# Antibody variants against a PTS system IIB component

The target is the PTS system IIB component, L-Asc family, from the Terrabacteria group.

Target sequence: MLKILMVCGAGLGSSFACQMSVESVLKELNVSAILDHADISSVGGSNADIIISAKNFEPQVKRYNTDATVIFLNGLVDKREIKEKLIPVLKEKGEL

Starting antibody Fv, numbered sequentially along each chain: VH: QVQLQESGPGLVKPSETLSLTCTVSGFSVEGQIWHWVRQAPGKGLEWLGVIWLPEHAIYNTPFTSRLTISVDTSKNQFSLKLSSVTAADTAVYYCARDDDDYFDHWGQGTLVTVSS VL: EIVLTQSPDFQSVTPKEKVTITCRASQSVGTVLHWYQQKPDQSPKLLIKHATTLDSGIPSRFSGSGSGTDFTLTINSLEAEDAATYYCQQTRDFPYTFGQGTKLEIK

Modelled complex:
Amino acid sequence: MLKILMVCGAGLGSSFACQMSVESVLKELNVSAILDHADISSVGGSNADIIISAKNFEPQVKRYNTDATVIFLNGLVDKREIKEKLIPVLKEKGEL
Amino acid sequence: QVQLQESGPGLVKPSETLSLTCTVSGFSVEGQIWHWVRQAPGKGLEWLGVIWLPEHAIYNTPFTSRLTISVDTSKNQFSLKLSSVTAADTAVYYCARDDDDYFDHWGQGTLVTVSS
Amino acid sequence: EIVLTQSPDFQSVTPKEKVTITCRASQSVGTVLHWYQQKPDQSPKLLIKHATTLDSGIPSRFSGSGSGTDFTLTINSLEAEDAATYYCQQTRDFPYTFGQGTKLEIK
């Protein structure tokens, strides 16, 4: 089962909203995954398959060496953007 | 560029429902996180609640039974309804956009007076 | 609910002086604390986000510091236009809360 980590701002509100939006997209796609969220400092110790991050954190996220596929979002609750960016990654990983 | 404008009646009778609309320009209401905040005359800021689509809303605890926040995507607006108002609900009401957990854009505010 | 307590409630200050406003949280908010300025009859204006980061276009005489429960807004060399009420806000956890405000007036 894929593990997806949401890396958002330091506040719990935006990461919670992002996770709910990603859960909604996965449900529409009939894909199961383990979702979690954390601040940027958790990227380096993560064993996630996919990292979803706000675009404004791209420089910081890219400083970590990670095997995860990284998706950057302009809109953390924009389900259209989430779906558009997540589908190709899910296909590559054999979930679609 | 994002612009927010509150609109609605400036006077509401006690026990009735206060209804306000925030018109959003520069961004789609669908892809963003929106808040309502109020400020009683001479008092501080009070967070009322947040909404984002699809139909996710969180309300401040004192308001959970009286407050509804909703979105009208066809008009690019979000709205506030506060039922059973009293004089304690007299305030300037602000709508605001959440960027990265801070409110980077605010409407100009609209005064609502609750009076007979 | 996380209560934010500002100090002082009110301060009358002379231009060019250094002004310090504190915000204390009832529990840790990490760095998820923001500062707003509100002039009379205006909407709040974001000054400092995430405890220390100046918002674009804010004069460098404003600075923020702190983490956890104790936060400070500093105005180095106050100007007349800085007369306003200042609010801290935490957005670490719902419900979001503001401090009670600190009003600065010019002598």
């Amino acid at each position: 089962m894929l593990k997806i980590l949401m890396v958002c701002g330091a506040g719990l509100g935006s990461s919670f909203a992002c996770q709910m939006s990603v859960e909604s997209v996965l449900k529409e796609l009939n894909v199961s995954a383990i979702l979690d969220h954390a601040d940027i400092s958790s990227v380096g110790g993560s064993n996630a398959d996919i990292i979803i991050s706000a675009k404004n954190f791209e420089p910081q996220v890219k400083r970590y060496n990670t095997d995860a596929t990284v998706i950057f979002l302009n809109g953390l609750v924009d389900k259209r953007e989430i779906k558009e960016k997540l589908i190709p990654v899910l296909k590559e990983k054999g979930e679609l | 560029q994002v612009q927010l404008q509150e609109s609605g009646p400036g006077l509401v009778k006690p026990s009735e429902t206060l209804s306000l609309t925030c018109t959003v320009s520069g961004f789609s209401v669908e892809g963003q996180i929106w808040h309502w905040v109020r400020q009683a005359p001479g008092k501080g800021l009070e967070w009322l609640g947040v909404i984002w689509l699809p139909e996710h809303a969180i309300y401040n605890t004192p308001f959970t039974s009286r407050l509804t926040i909703s979105v009208d995507t066809s008009k690019n607006q979000f709205s506030l309804k506060l039922s059973s108002v009293t004089a304690a609900d007299t305030a300037v009401y602000y709508c605001a956009r959440d960027d990265d957990d801070y409110f980077d854009h605010w409407g100009q505010g609209t005064l609502v007076t609750v009076s007979s | 609910e996380i209560v934010l307590t500002q100090s002082p409630d009110f301060q009358s200050v002379t231009p060019k002086e250094k002004v310090t406003i504190t915000c204390r949280a009832s529990q840790s908010v990490g760095t998820v604390l923001h500062w707003y300025q509100q002039k009379p009859d205006q909407s709040p204006k974001l000054l400092i986000k995430h405890a220390t980061t100046l918002d674009s276009g804010i004069p460098s005489r404003f600075s923020g510091s702190g983490s956890g429960t104790d936060f400070t807004l500093t105005i180095n060399s106050l100007e007349a236009e800085d007369a306003a009420t200042y609010y801290c806000q935490q957005t670490r956890d719902f419900p979001y809360t503001f401090g009670q405000g600190t009003k600065l007036e010019i002598k």

All structures here are computed rather than measured, so every effect on binding is a prediction.

## Trial 1: L:R92→V

The mutation L:R92→V, in CDR-L3, ranks about the same as the starting design, which remains the baseline. (L: and H: mark the antibody's light and heavy chains; target residues have no prefix.) The arginine forms a backbone-to-backbone hydrogen bond with target L12. Valine could in principle do likewise, but its modeled placement is too uncertain to tell.

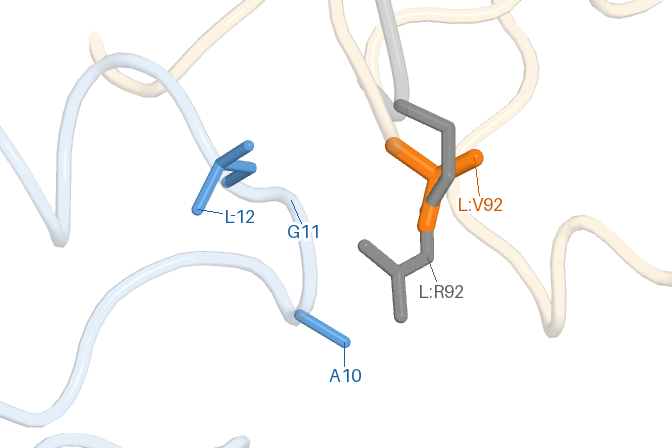
L:R92→V near target A10, G11 and L12, with the old side chain in gray, the new one in orange and target residues in blue. Throughout, dashed lines are the polar contacts of just the one model drawn; the discussion ignores those that don't recur across predictions.

## Trial 2: L:D93→N

One position along CDR-L3, L:D93→N leaves predicted binding essentially unchanged and is not kept. Aspartate and asparagine both only graze target L12. With so little contact, the negative charge seems to matter little here.

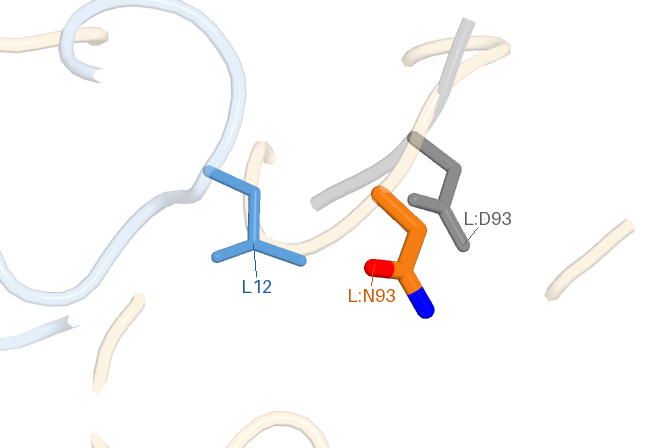
L:D93→N beside target L12.

## Trial 3: H:D101→L

In CDR-H3, H:D101→L ranks worse, so the aspartate stays. It rests against target G11, hydrogen-bonds to the backbone of G11 and S14, and also bonds to the S14 side chain. Leucine is similar in size, but its side chain cannot form hydrogen bonds, which may explain the drop. The variant's own contacts cannot be modeled reliably.

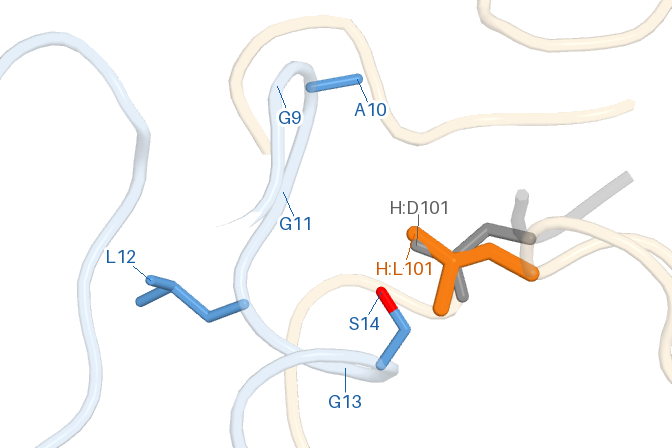
H:D101→L and the target stretch from G9 to S14.

## Trial 4: H:L53→D

With H:L53→D in CDR-H2, predicted binding is far stronger, and this variant becomes the baseline. The leucine has no consistent contact with the target, whereas the aspartate forms a salt bridge with K79, on a target helix. The likely lesson is charge complementarity: near a lysine, a carboxylate can engage where a greasy side chain sits idle.

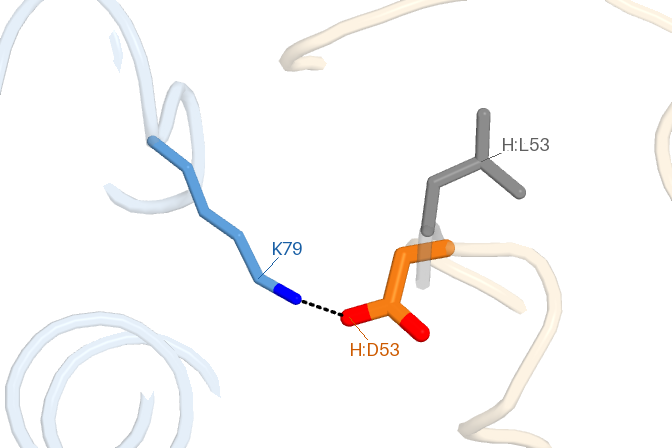
H:L53→D with target K79.

## Trial 5: H:W52→F

Next door in CDR-H2, H:W52→F is computed to be unfavorable and is dropped. Tryptophan covers a hydrophobic patch made of target F16, A17 and M20 on a helix and V77 on a loop. Phenylalanine holds on to the helix but loses V77, suggesting that the smaller ring cannot span the patch.

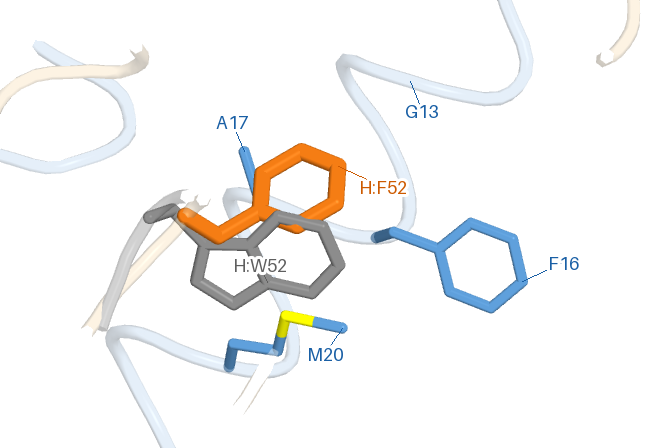
H:W52→F near target G13, F16, A17 and M20, with the old binder superimposed on the new pose.

## Trial 6: H:W52→L

At the same position, H:W52→L ranks far worse than the baseline, which keeps its tryptophan. Leucine is hydrophobic too, but lacks the broad, flat surface that lies against target F16, A17, M20 and V77. Lost packing is a plausible cause, although the model is too uncertain to show what leucine touches.

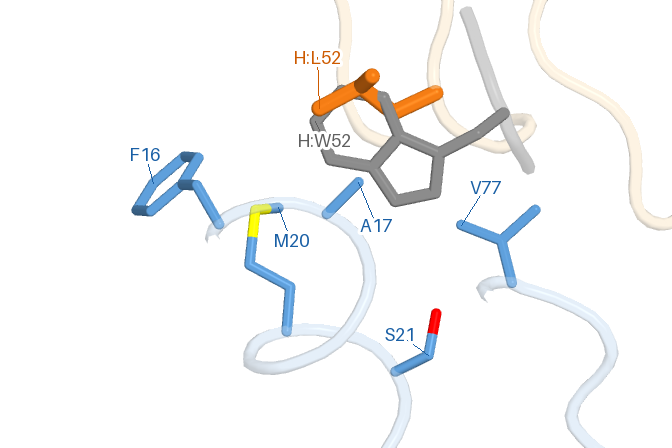
H:W52→L among target F16, A17, M20, S21 and V77.

## Trial 7: L:F94→G

The CDR-L3 mutation L:F94→G weakens predicted binding and is set aside. The phenylalanine sits against target G13, where the absence of a side chain lets a ring come close to the helix. The replacement glycine merely brushes L12.

Elsewhere, L:V32 loses its contact with target G11, while H:D100 gains a hydrogen bond to N56. That gain apparently cannot offset the lost packing, and glycine may also loosen the loop.

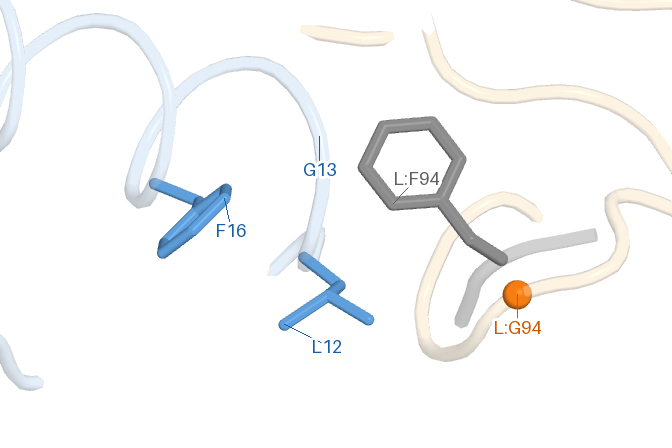
L:F94→G alongside target L12, G13 and F16.

## Trial 8: L:D55→E

In CDR-L2, L:D55→E is computed to be roughly neutral, and the baseline stands. Neither residue makes lasting contact with the target. Lengthening such a side chain while preserving its charge would be expected to do little.

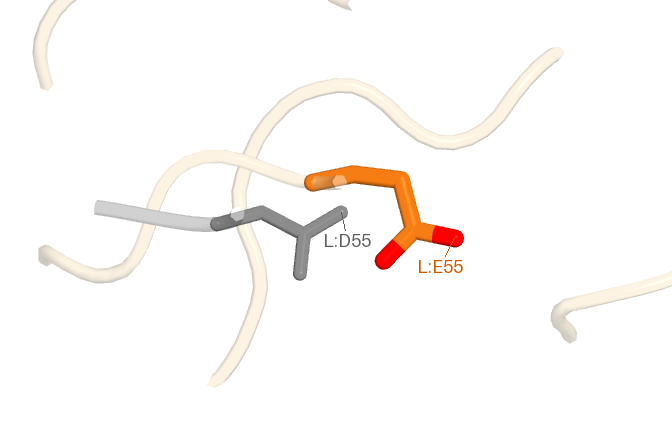
L:D55→E, with no target residue near enough to be drawn.

## Trial 9: H:W52→I

Back in CDR-H2, H:W52→I ranks worse and is not carried forward. Isoleucine retains target A17 and V77 but gives up F16 and M20. Other contacts appear: H:D53 packs against K79, and L:R92 gains a backbone hydrogen bond with G13 and a salt bridge with D39. Incomplete coverage of the hydrophobic patch seems to outweigh these additions.

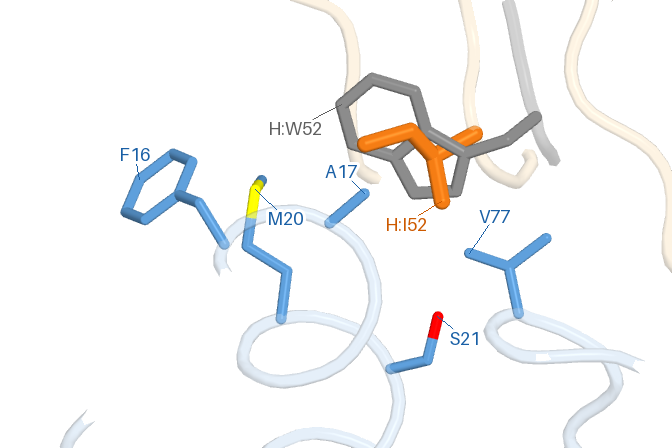
H:W52→I with target F16, A17, M20, S21 and V77.

## Trial 10: L:R92→Y

The mutation L:R92→Y in CDR-L3 is computed to be favorable and joins H:D53 in the baseline. The arginine hydrogen-bonds to the backbone of target A10 and, through its own backbone, to that of L12. Tyrosine gives up the A10 bond, keeps the L12 bond and adds a backbone bond with G13. It also nestles against G11, L12 and D39, and hydrogen-bonds to D39.

The surroundings shift as well. H:D100 gains a hydrogen bond to target N56 and L:D93 settles against L12, while H:D101 loses its bond to the S14 backbone and L:V32 its contact with G11. A reasonable inference is that a flat ring fits this glycine-rich surface better than flexible arginine or short valine.

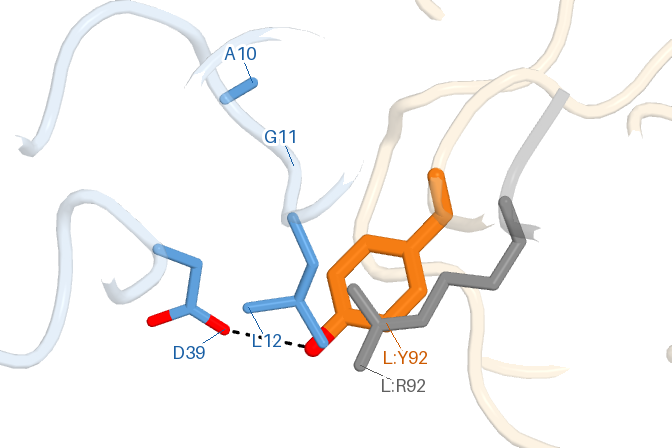
L:R92→Y near target A10, G11, L12 and D39.

## Trial 11: H:D101→Y

With H:D101→Y in CDR-H3, predicted binding is weaker, so the baseline is unchanged. The aspartate's hydrogen bond to target S14 gives way to packing against A10 and S14, and L:Y92 loses its hydrogen bond to D39. In return, H:W52 bonds to S21, and H:E55 bonds to S24 and forms a salt bridge with K79.

So many shifts make the cause hard to isolate. Still, leucine and tyrosine both fall short, which suggests that this site prefers a compact hydrogen-bond acceptor.

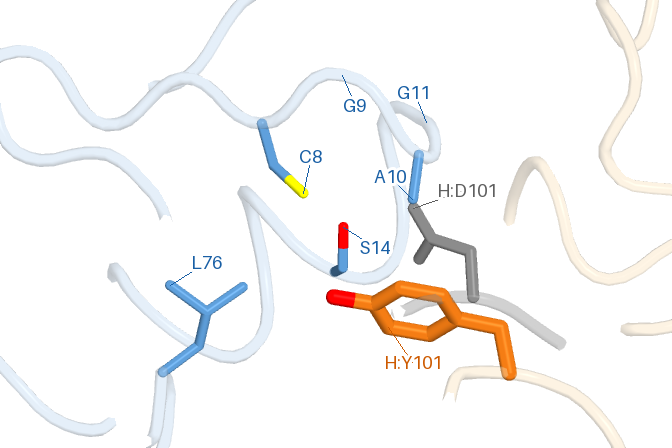
H:D101→Y among target C8, G9, A10, G11, S14 and L76.

## Trial 12: H:H56→P

The CDR-H2 mutation H:H56→P ranks worse and is discarded. Histidine leans on target M20, which proline hardly reaches. H:E55 picks up contact with M20, but the salt bridge between H:D53 and K79 disappears. Proline restricts the backbone, so it may reshape the loop at the expense of that nearby charge pair.

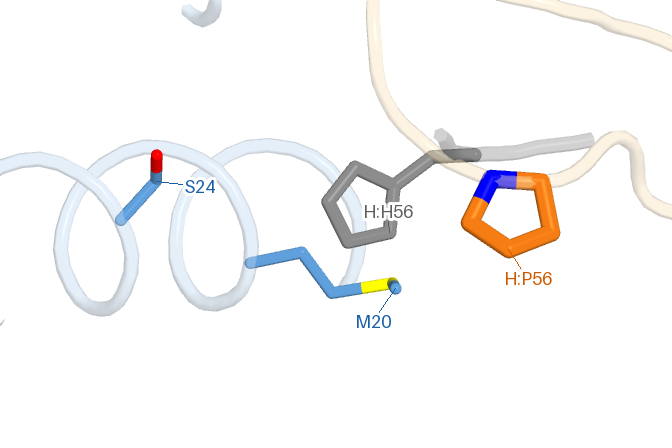
H:H56→P beside target M20 and S24.

## Trial 13: H:I33→V

In CDR-H1, H:I33→V is computed to be unfavorable, and isoleucine stays. Both side chains touch target V77, and the variant even adds a hydrogen bond from H:W52 to S21, so the contacts do not explain the result. Valine, one carbon smaller, may fill the space less snugly.

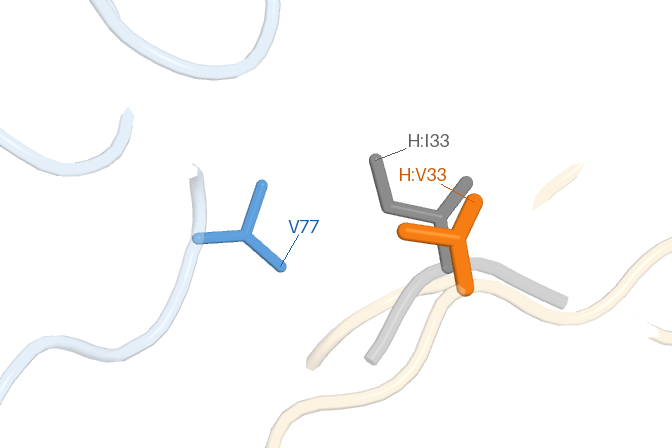
H:I33→V next to target V77.

## Trial 14: H:W52→I

Applied to the baseline that now carries L:Y92, H:W52→I again gives weaker predicted binding and is left out. As before, isoleucine reaches target A17 and V77 but misses F16 and M20. This time L:F94 gains contact with F16, which apparently does not replace what the tryptophan supplies.

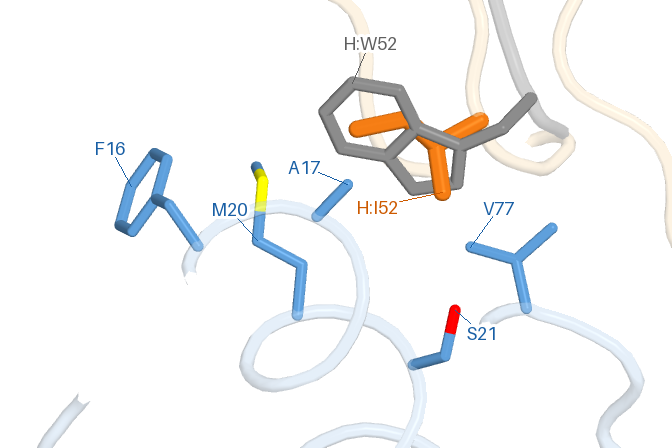
H:W52→I shown against target F16, A17, M20, S21 and V77.

## Trial 15: L:Y92→F

Removing a hydroxyl from CDR-L3 with L:Y92→F leaves the ranking about level, and the baseline retains tyrosine. Phenylalanine preserves the packing against target G11, L12 and D39 and the backbone bonds with L12 and G13. Only the hydrogen bond to D39 goes. This points to the ring, more than its hydroxyl, as the source of the gain in trial 10.

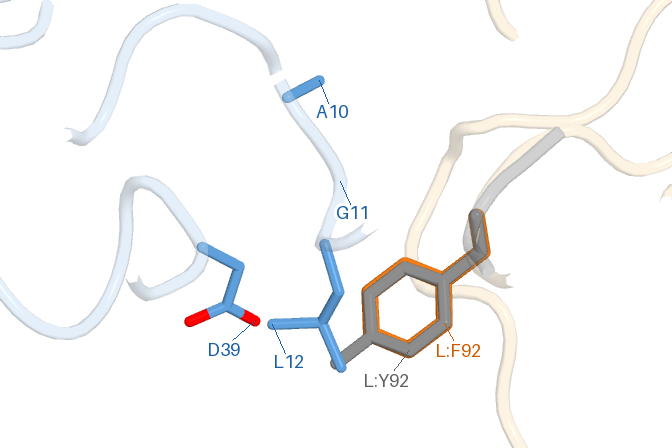
L:Y92→F with target A10, G11, L12 and D39.

## Trial 16: H:D100→N

The CDR-H3 mutation H:D100→N ranks better and enters the baseline. Both residues hydrogen-bond to N56 in a target loop, so the contacts alone offer no explanation. One possibility is that a neutral amide costs less to pull out of water than a charged carboxylate, while still serving the same partner.

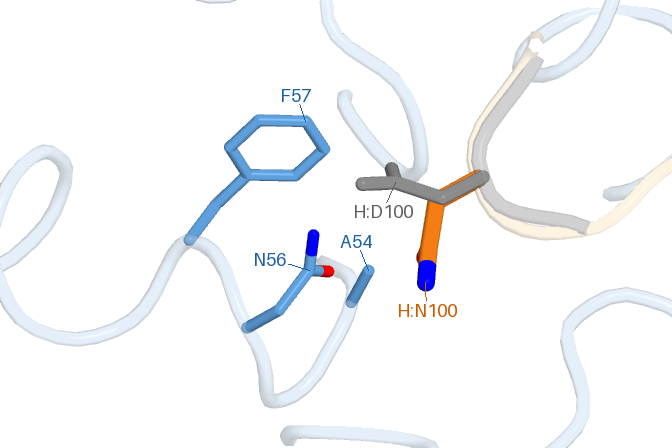
H:D100→N near target A54, N56 and F57.

## Trial 17: H:I33→L

With H:I33→L in CDR-H1, predicted binding is about the same, and the mutation is not adopted. Leucine meets target V77 as isoleucine does, although H:W52 no longer packs against F16, nor L:Y92 against D39. Taken with the valine result, this hints that size matters more than branching at this position.

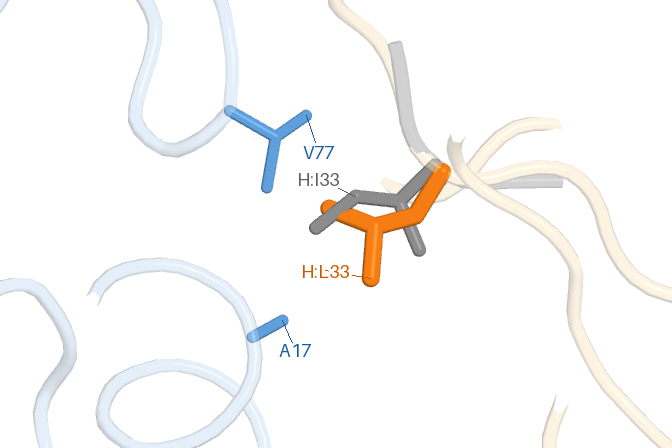
H:I33→L beside target A17 and V77.

## The final design

The best design overall is the baseline set in trial 16. It carries H:L53→D, L:R92→Y and H:D100→N, ranks far better than the start, and has a confidently predicted interface.

Final sequence: VH: QVQLQESGPGLVKPSETLSLTCTVSGFSVEGQIWHWVRQAPGKGLEWLGVIWDPEHAIYNTPFTSRLTISVDTSKNQFSLKLSSVTAADTAVYYCARDDNDYFDHWGQGTLVTVSS VL: EIVLTQSPDFQSVTPKEKVTITCRASQSVGTVLHWYQQKPDQSPKLLIKHATTLDSGIPSRFSGSGSGTDFTLTINSLEAEDAATYYCQQTYDFPYTFGQGTKLEIK

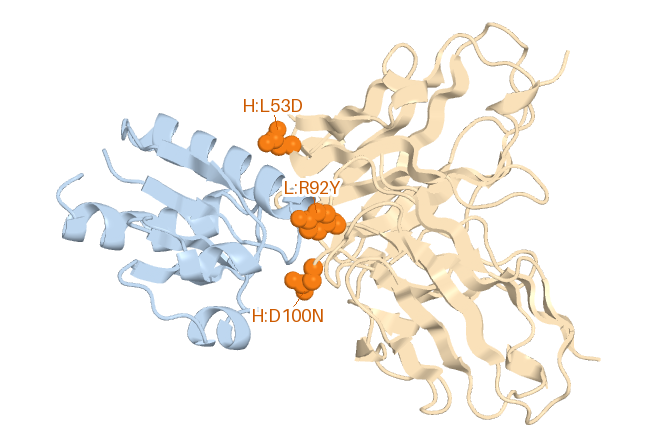
The whole final complex, with the target in pale blue, the binder in pale orange and the side chains that differ from the start as orange spheres.

## What this target wants from a binder

The predictions favor broad aromatic coverage of target F16, A17, M20 and V77, and H:W52 provides it better than any replacement tried. Around it, H:H56 meets M20, the untested H:I58 meets F16, and isoleucine or leucine at H:33 meets V77. The target's glycine-rich stretch also appears to suit rings, with tyrosine or phenylalanine at L:92 and phenylalanine at L:94.

Among polar positions, the models favor aspartate at H:53 facing target K79, which brings the largest predicted gain. They also prefer aspartate at H:101, bonding to S14 and the nearby backbone, and neutral asparagine at H:100 opposite N56.

The predictions argue against shrinking H:W52, H:I33 or L:F94, placing proline at H:56, or swapping H:D101 for a hydrophobic or bulky side chain. Conservative changes at positions with little or no target contact, such as L:93 and L:55, are expected to make little difference.